# Antibody variants against an SH3b domain-containing protein

An arginine in a loop of the target, an SH3b domain-containing protein, is met by both chains of the starting antibody Fv. Next to it lies a tyrosine, and nearby strands offer hydrophobic side chains and exposed backbone. All structures and binding effects here are computed rather than measured, and they may be mistaken.

Target sequence: MTPQQPFGTVVSSIGVNLRRYPSTDSVILGTLNKDAQVGLKSKVHAQDIDGNSIWYLLRDQAAWVAARHVDNTGQVPLSKDADGAG

Starting design: VH: QVQLVQSGAEVKKPGASVKVSCKGSGYTFTQGAMHWVRQAPGQRLEWIGEIIIFIDRLKYNQKFKGRVTLTVDISASTAYMELSSLRSEDTAVYYCARYSDDNELHIAIWGQGTLVTVSS VL: DVVMTQSPLSLPVTPGEPASISCRSSQSLGNENFKSGLNWYLQKPGQSPQLLIYGVSSRFSGVPDRFSGSGSGTDFTLKISRVEAEDVGVYYCMQQSFFPYTFGQGTKVEIK

Structure prediction before any mutation:
């Protein structure tokens, strides 16, 4: 049985920034509004945002989001475990 | 001045491995990512992968799965790309490259290139 | 993988005249919520690539204003308003909206 691919839903009332790499020092590539849904590829531990150091790599775009602002629907693998995707 | 200086040309036989080094200077080495790109003679540029140095995380082109290893030595401000099980079609100039220092984070700073020749 | 297709592949030019290079992607590189990650590079003979344009239309620092980029979705253009002898080389478009990053075939610009 193949696991369903995880999605995230933006829970931040002001939305979430899409970043080139998993840090608030990264340029902002775009934004998503509250309740927007986005496919998640993998996660890493990176910059801590208010007690949450998880960042998600988006499945369909070369961009990262802080997990602090996103509620996911399933298990998101660590990037090292996602078939050499890093 | 931000610079990336790569190791010298290599000649290898099929089945061998090569490890290309890329020493960065003039910036905080642990900030950002190092990218690797190659160009076979007369061909387009081809992205090999990136390593996000701060968190030691890899993202690489699946074409190279199982044959490429990207690593860093932070104390030496040096990134490495190792390509194993070499074939003649791996003959190329290999570049390291990084984002610009202006916080726009676009691949702008390139090493001088390292020619790797694979011949029997 | 996103395929990047350039046209023309060879572009003989006369100094002082305009030049235009087209780049087409196999899928849209951006939308209202996500900037298109489309860059242009020049590789002069015997040199490493150098960045000219990033984010479709932004000139990189030090690039002369005769270079301009435009486009959206899947269709992008690099223009040189007046070609100079120093502009010879191979021009590549490159997308960084999707992994893996991919380049076009290159457009060789040379003096007639």

Residues are numbered sequentially along each chain, not by an antibody scheme. Each variant is made from the best design so far and compared with it, and its mutations carry forward only if it ranks higher.

## 1. Heavy-chain L105F

Heavy-chain L105, in CDR-H3, rests against target Y21, S26 and V27 and makes a backbone hydrogen bond to target R20. Changing it to phenylalanine is predicted to weaken binding. The variant cannot be placed reliably on the target, so its contacts are unknown. The rigid ring may be too bulky to fit against this loop.

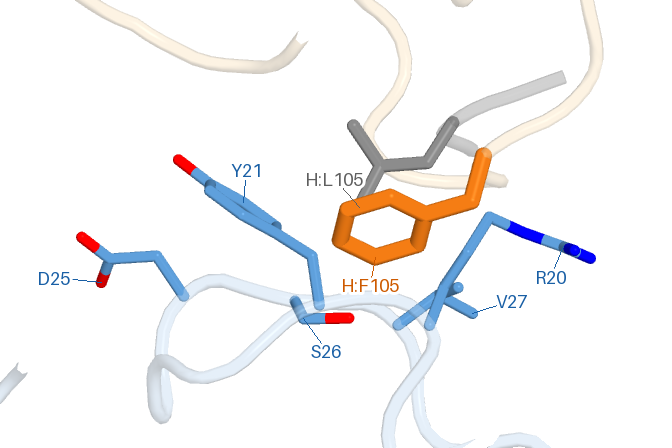
Heavy-chain L105F is overlaid on the earlier design's pose, with the old side chain in gray, the new one in orange and target R20, Y21, D25, S26 and V27 in blue. Dashes in these pictures mark polar contacts in a single prediction; the text counts only contacts that most of the models share.

## 2. Heavy-chain R57L

Leucine replaces heavy-chain R57, a CDR-H2 residue lying against target V44 and S79. The variant ranks higher and becomes the best design so far. The leucine touches target V44 and W64, while heavy-chain K59 gains a salt bridge to target D83. A compact nonpolar side chain probably suits the valine and tryptophan better than a long, charged one.

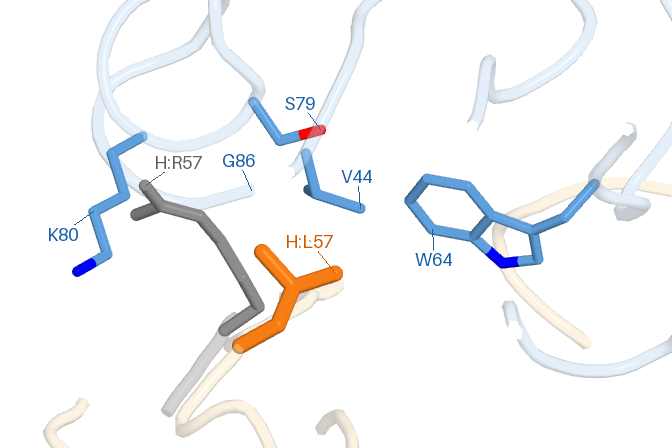
Heavy-chain R57L is shown with target V44, W64, S79, K80 and G86.

## 3. Heavy-chain Y99K

In CDR-H3, heavy-chain Y99 leans on target R20. With lysine in its place, predicted binding is about the same, and the tyrosine stays. The lysine only grazes target Y21, but heavy-chain F54 now meets target P22 and light-chain Y101 hydrogen-bonds to target R20. These gains may offset the loss of the ring.

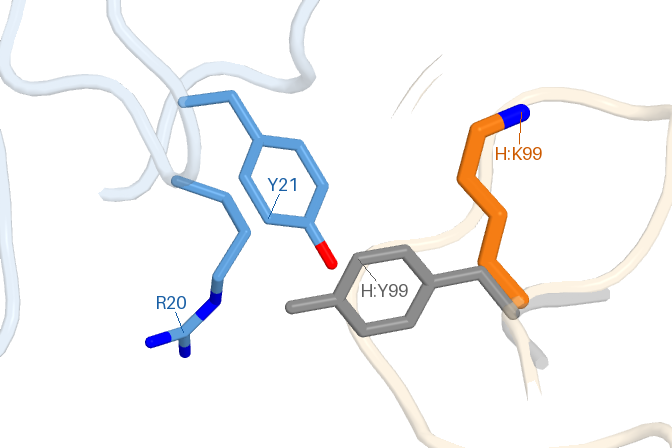
Heavy-chain Y99K appears beside target R20 and Y21.

## 4. Heavy-chain I55F

This mutation puts phenylalanine in place of heavy-chain I55, which contacts target P22 and A46 from CDR-H2. The calculation disfavors it. The ring reaches target S23, A46 and Q47, and heavy-chain L57 loses its contact with target W64. The larger side chain seems to disturb its neighbor's hydrophobic packing.

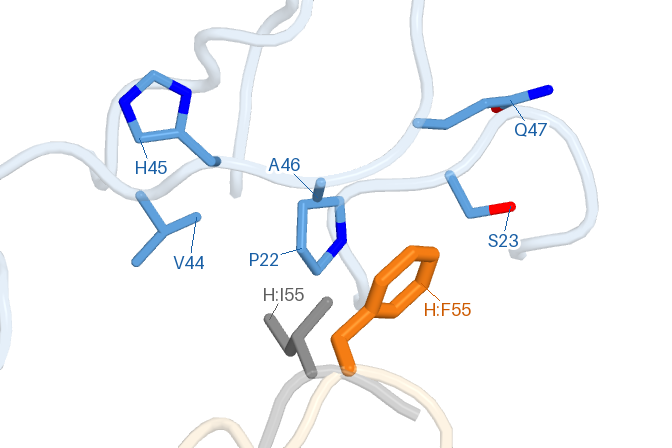
Heavy-chain I55F is drawn with target P22, S23, V44, H45, A46 and Q47.

## 5. Heavy-chain Q31K and L58P

Heavy-chain Q31 in CDR-H1 becomes lysine, and heavy-chain L58 in CDR-H2 becomes proline. Neither old residue touches the target consistently in the best design so far. Together the mutations are predicted to boost binding, and both carry forward.

The new residues make no lasting contact either. Elsewhere, heavy-chain I52, F54 and E104 gain contacts with target W64, P22 and Y21, respectively, while heavy-chain L105 lets go of target R20 and S26. Proline restricts the backbone and might settle CDR-H2 in a useful shape, but the effects of the two mutations cannot be separated.

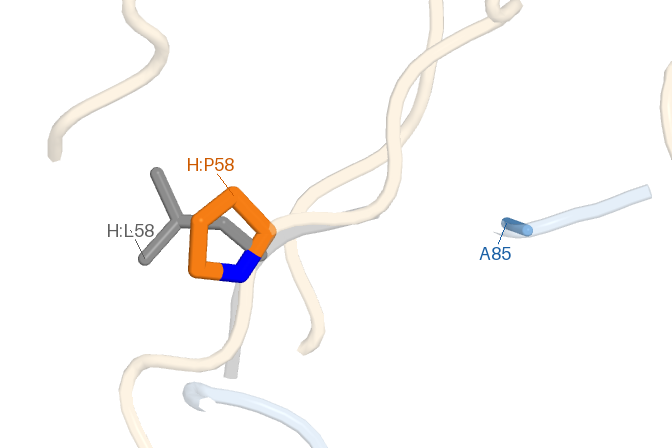
Heavy-chain L58P is shown with target A85.

## 6. Light-chain Q96D

Light-chain Q96, in CDR-L3, lies against target R20 and makes a backbone hydrogen bond to it. An aspartate here ranks about level and is not kept. It retains the hydrogen bond and adds a salt bridge to target R20, and heavy-chain L105 regains its backbone bond to that arginine. The cost of taking the charges out of water may cancel their attraction.

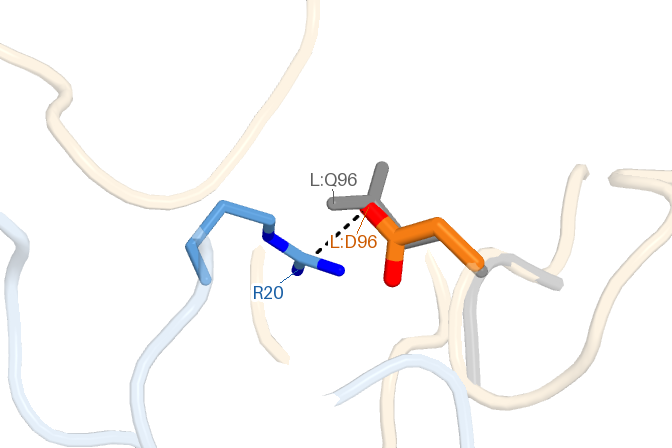
Light-chain Q96D appears beside target R20.

## 7. Light-chain Q96Y

The same light-chain glutamine, with its packing and backbone bond to target R20, now becomes tyrosine. The calculation has no real preference, so the glutamine remains. The tyrosine merely brushes target R20 and A62. Heavy-chain H106 gains a hydrogen bond to target R20, and heavy-chain E104 comes away from target Y21. Since an amide, an acid and an aromatic ring fare alike, this side chain probably matters little.

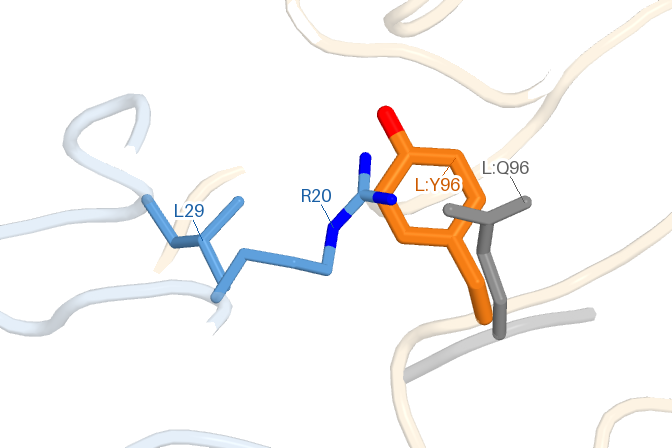
Light-chain Q96Y is drawn with target R20 and L29.

## 8. Heavy-chain L105I

Isoleucine replaces heavy-chain L105, which at this stage contacts only target V27. Predicted binding holds steady, and the leucine is retained. The isoleucine also touches target V27 and makes a backbone hydrogen bond to target R20. Taken with the phenylalanine variant, this suggests room for an aliphatic side chain of about leucine's size.

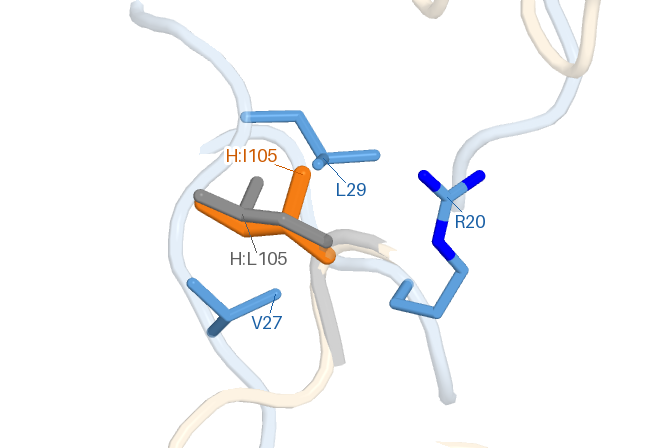
Heavy-chain L105I is shown with target R20, V27 and L29.

## 9. Heavy-chain H106G

Heavy-chain H106, a CDR-H3 residue with no persistent target contact, is cut back to glycine. The result is a better predicted binder and the new best design so far. The glycine also stays clear of the target. Light-chain K35 gains a hydrogen bond to the backbone of target I28, while light-chain Q96 and Y101 lose hydrogen bonds to target R20. These contacts do not readily explain the gain, though glycine may relieve crowding or backbone strain in the loop.

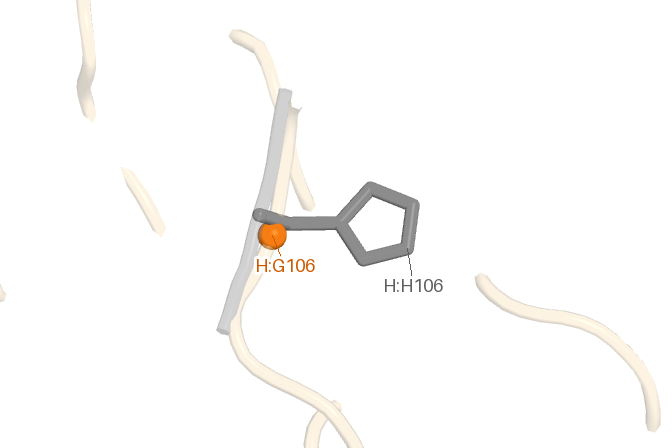
Heavy-chain H106G is shown with no target residue near enough to draw.

## 10. Heavy-chain Y99H

Heavy-chain Y99 now hydrogen-bonds to target R20 and sits against target R20 and Y21. Substituting histidine leaves the ranking essentially unchanged, and the mutation is dropped. The smaller ring makes only glancing contact with target Y21, which loses its hydrogen bond to heavy-chain H35. Light-chain Q96 recovers its backbone bond to target R20, perhaps in compensation.

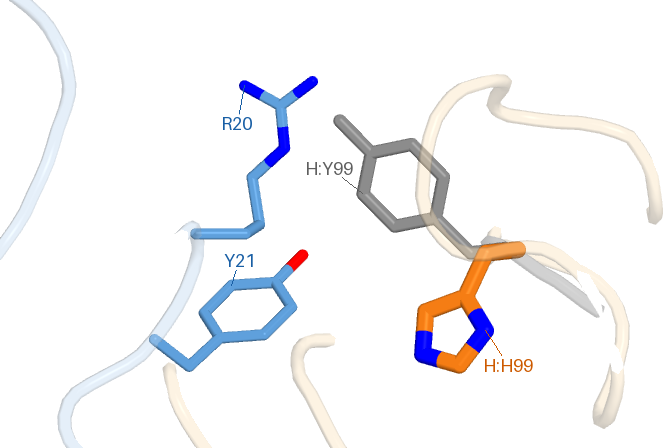
Heavy-chain Y99H appears beside target R20 and Y21.

## 11. Heavy-chain I55N and light-chain F34G

Asparagine replaces heavy-chain I55, which covers target V44 and A46, and glycine replaces light-chain F34, a CDR-L1 residue nestled against target L18, L29 and Q61. This variant is a far poorer predicted binder and is set aside. No dependable model of its complex emerges. Removing hydrophobic packing from two separate patches is a likely cause, although either mutation could account for most of the loss.

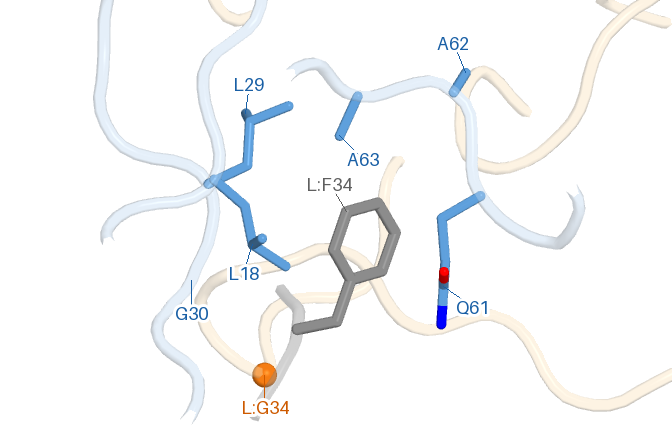
Light-chain F34G is overlaid on the earlier design's pose, with target L18, L29, G30, Q61, A62 and A63.

## 12. Heavy-chain G32M

In CDR-H1, heavy-chain G32 only just reaches target Y21. Methionine here is neither favored nor disfavored by the calculation, so the glycine stays. The new side chain extends across target Y21, D25 and S26, and light-chain Q96 regains its backbone bond to target R20, but heavy-chain L57 loses touch with target V44. Covering a largely polar stretch with a flexible nonpolar side chain may bring little net benefit.

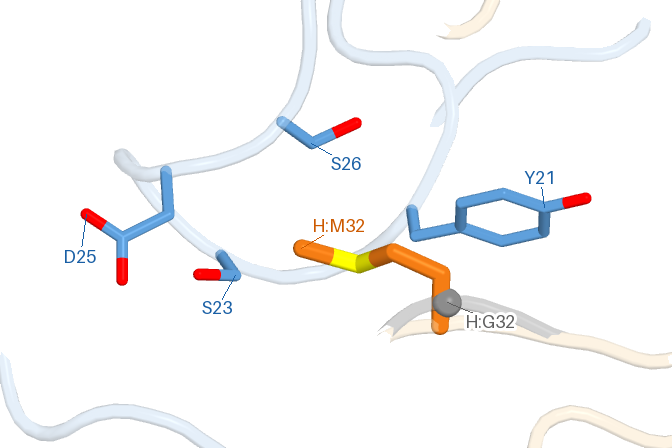
Heavy-chain G32M is drawn with target Y21, S23, D25 and S26.

## 13. Light-chain F98L

Light-chain F98, which lies along target D60 and Q61 from CDR-L3, becomes leucine. The variant ranks about the same and is not carried forward. The leucine skims target D60 and A62, light-chain K35 loses its bond to target I28, and light-chain Q96 no longer rests on target R20. The ring's contact with polar loop residues apparently adds little.

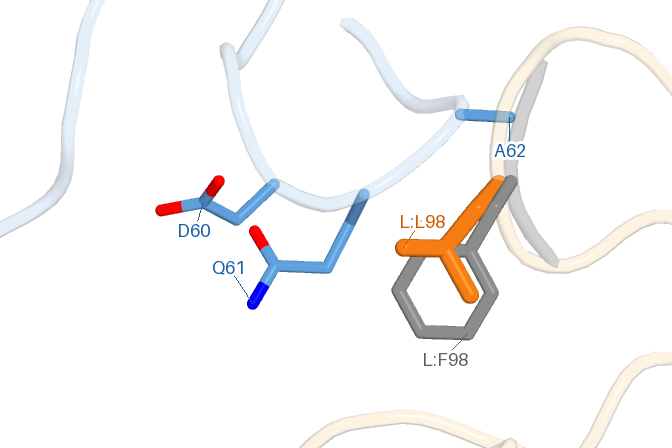
Light-chain F98L is shown with target D60, Q61 and A62.

## 14. Heavy-chain Y99H and light-chain K35Y

Histidine again replaces heavy-chain Y99, the partner of target R20 and Y21, while tyrosine replaces light-chain K35 in CDR-L1. That lysine hydrogen-bonds to the backbone of target I28, lies against target L29 and pairs with it backbone to backbone. Predicted binding scarcely moves, and neither mutation is kept.

The histidine grazes target Y21, and the new tyrosine preserves the interactions with target L29 but not I28. Heavy-chain H35 and E104 lose hydrogen bonds to target Y21 and R20, respectively. In exchange, heavy-chain L105 bonds to target R20 through its backbone, heavy-chain I55 meets target P22, and light-chain F34 reaches target A63. Backbone pairing needs no particular side chain, which may explain the tolerance at light-chain position 35.

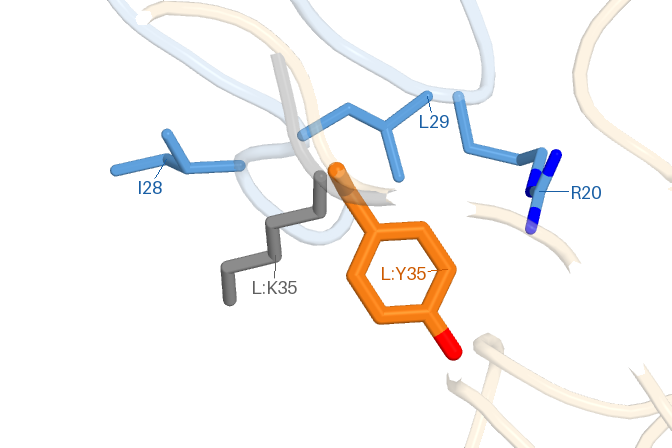
Light-chain K35Y appears with target R20, I28 and L29.

## 15. Heavy-chain I55L

Heavy-chain I55, in contact with target V44 and A46, is swapped for its isomer leucine. The two designs are comparable predicted binders, and the isoleucine remains. The leucine keeps target A46 and trades target V44 for P22. This patch seems to accept either medium-sized aliphatic shape more readily than an aromatic ring.

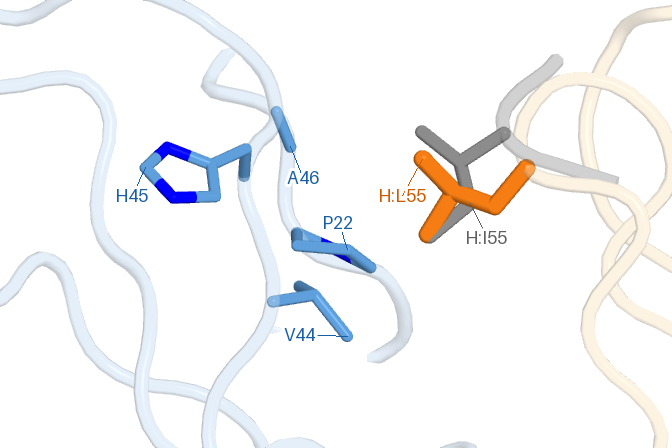
Heavy-chain I55L is drawn with target P22, V44, H45 and A46.

## 16. Heavy-chain E50D

Heavy-chain E50, a CDR-H2 residue in faint contact with target Y21, is shortened to aspartate. The ranking is much as before, so the glutamate stays. The aspartate has no stable target contact, heavy-chain H35 loses its hydrogen bond to target Y21, and light-chain Q96 slips off target R20. These interactions appear to be dispensable.

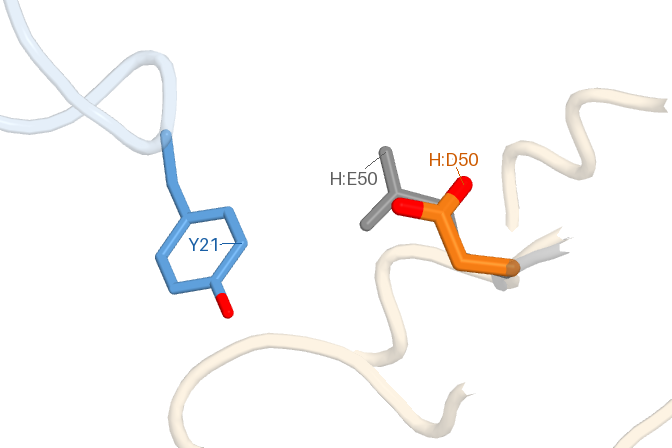
Heavy-chain E50D is shown beside target Y21.

## The final design and what the target wants

The best design overall carries heavy-chain Q31K, R57L, L58P and H106G. It ranks far higher than the start, and its interface is modelled with confidence.

Final design: VH: QVQLVQSGAEVKKPGASVKVSCKGSGYTFTKGAMHWVRQAPGQRLEWIGEIIIFIDLPKYNQKFKGRVTLTVDISASTAYMELSSLRSEDTAVYYCARYSDDNELGIAIWGQGTLVTVSS VL: DVVMTQSPLSLPVTPGEPASISCRSSQSLGNENFKSGLNWYLQKPGQSPQLLIYGVSSRFSGVPDRFSGSGSGTDFTLKISRVEAEDVGVYYCMQQSFFPYTFGQGTKVEIK

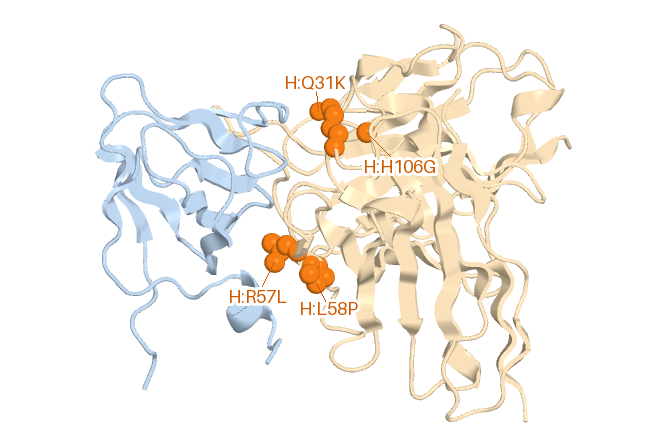
The whole final complex is shown with the target in pale blue, the binder in pale orange and the side chains that differ from the start as orange spheres.

The predictions favor medium-sized aliphatic side chains over target V44, A46 and W64, supplied by heavy-chain I52, I55 and L57. Leucine outranks arginine at heavy-chain position 57, and isoleucine and leucine serve about equally at 55. A second hydrophobic patch, target L18 and L29, holds light-chain F34, which looks worth preserving although it is never changed alone. Nearby, light-chain N33, K35 and S97 pair with the backbones of target T31, L29 and A62, respectively.

Target R20 and Y21 are surrounded by residues including heavy-chain A33, H35, Y99 and E104 and light-chain Q96, with heavy-chain E104 also bonding to target S26 and V27. The calculation accepts varied side chains at heavy-chain position 99 and light-chain position 96, and an added salt bridge to the arginine earns no clear advantage. Away from direct contact, it favors glycine at heavy-chain position 106 and the pairing of heavy-chain K31 with P58, possibly through loop shape.

The changes to avoid are those predicted to diminish binding: phenylalanine at heavy-chain position 55 or 105 and, above all, the joint loss of the hydrophobic side chains at heavy-chain position 55 and light-chain position 34.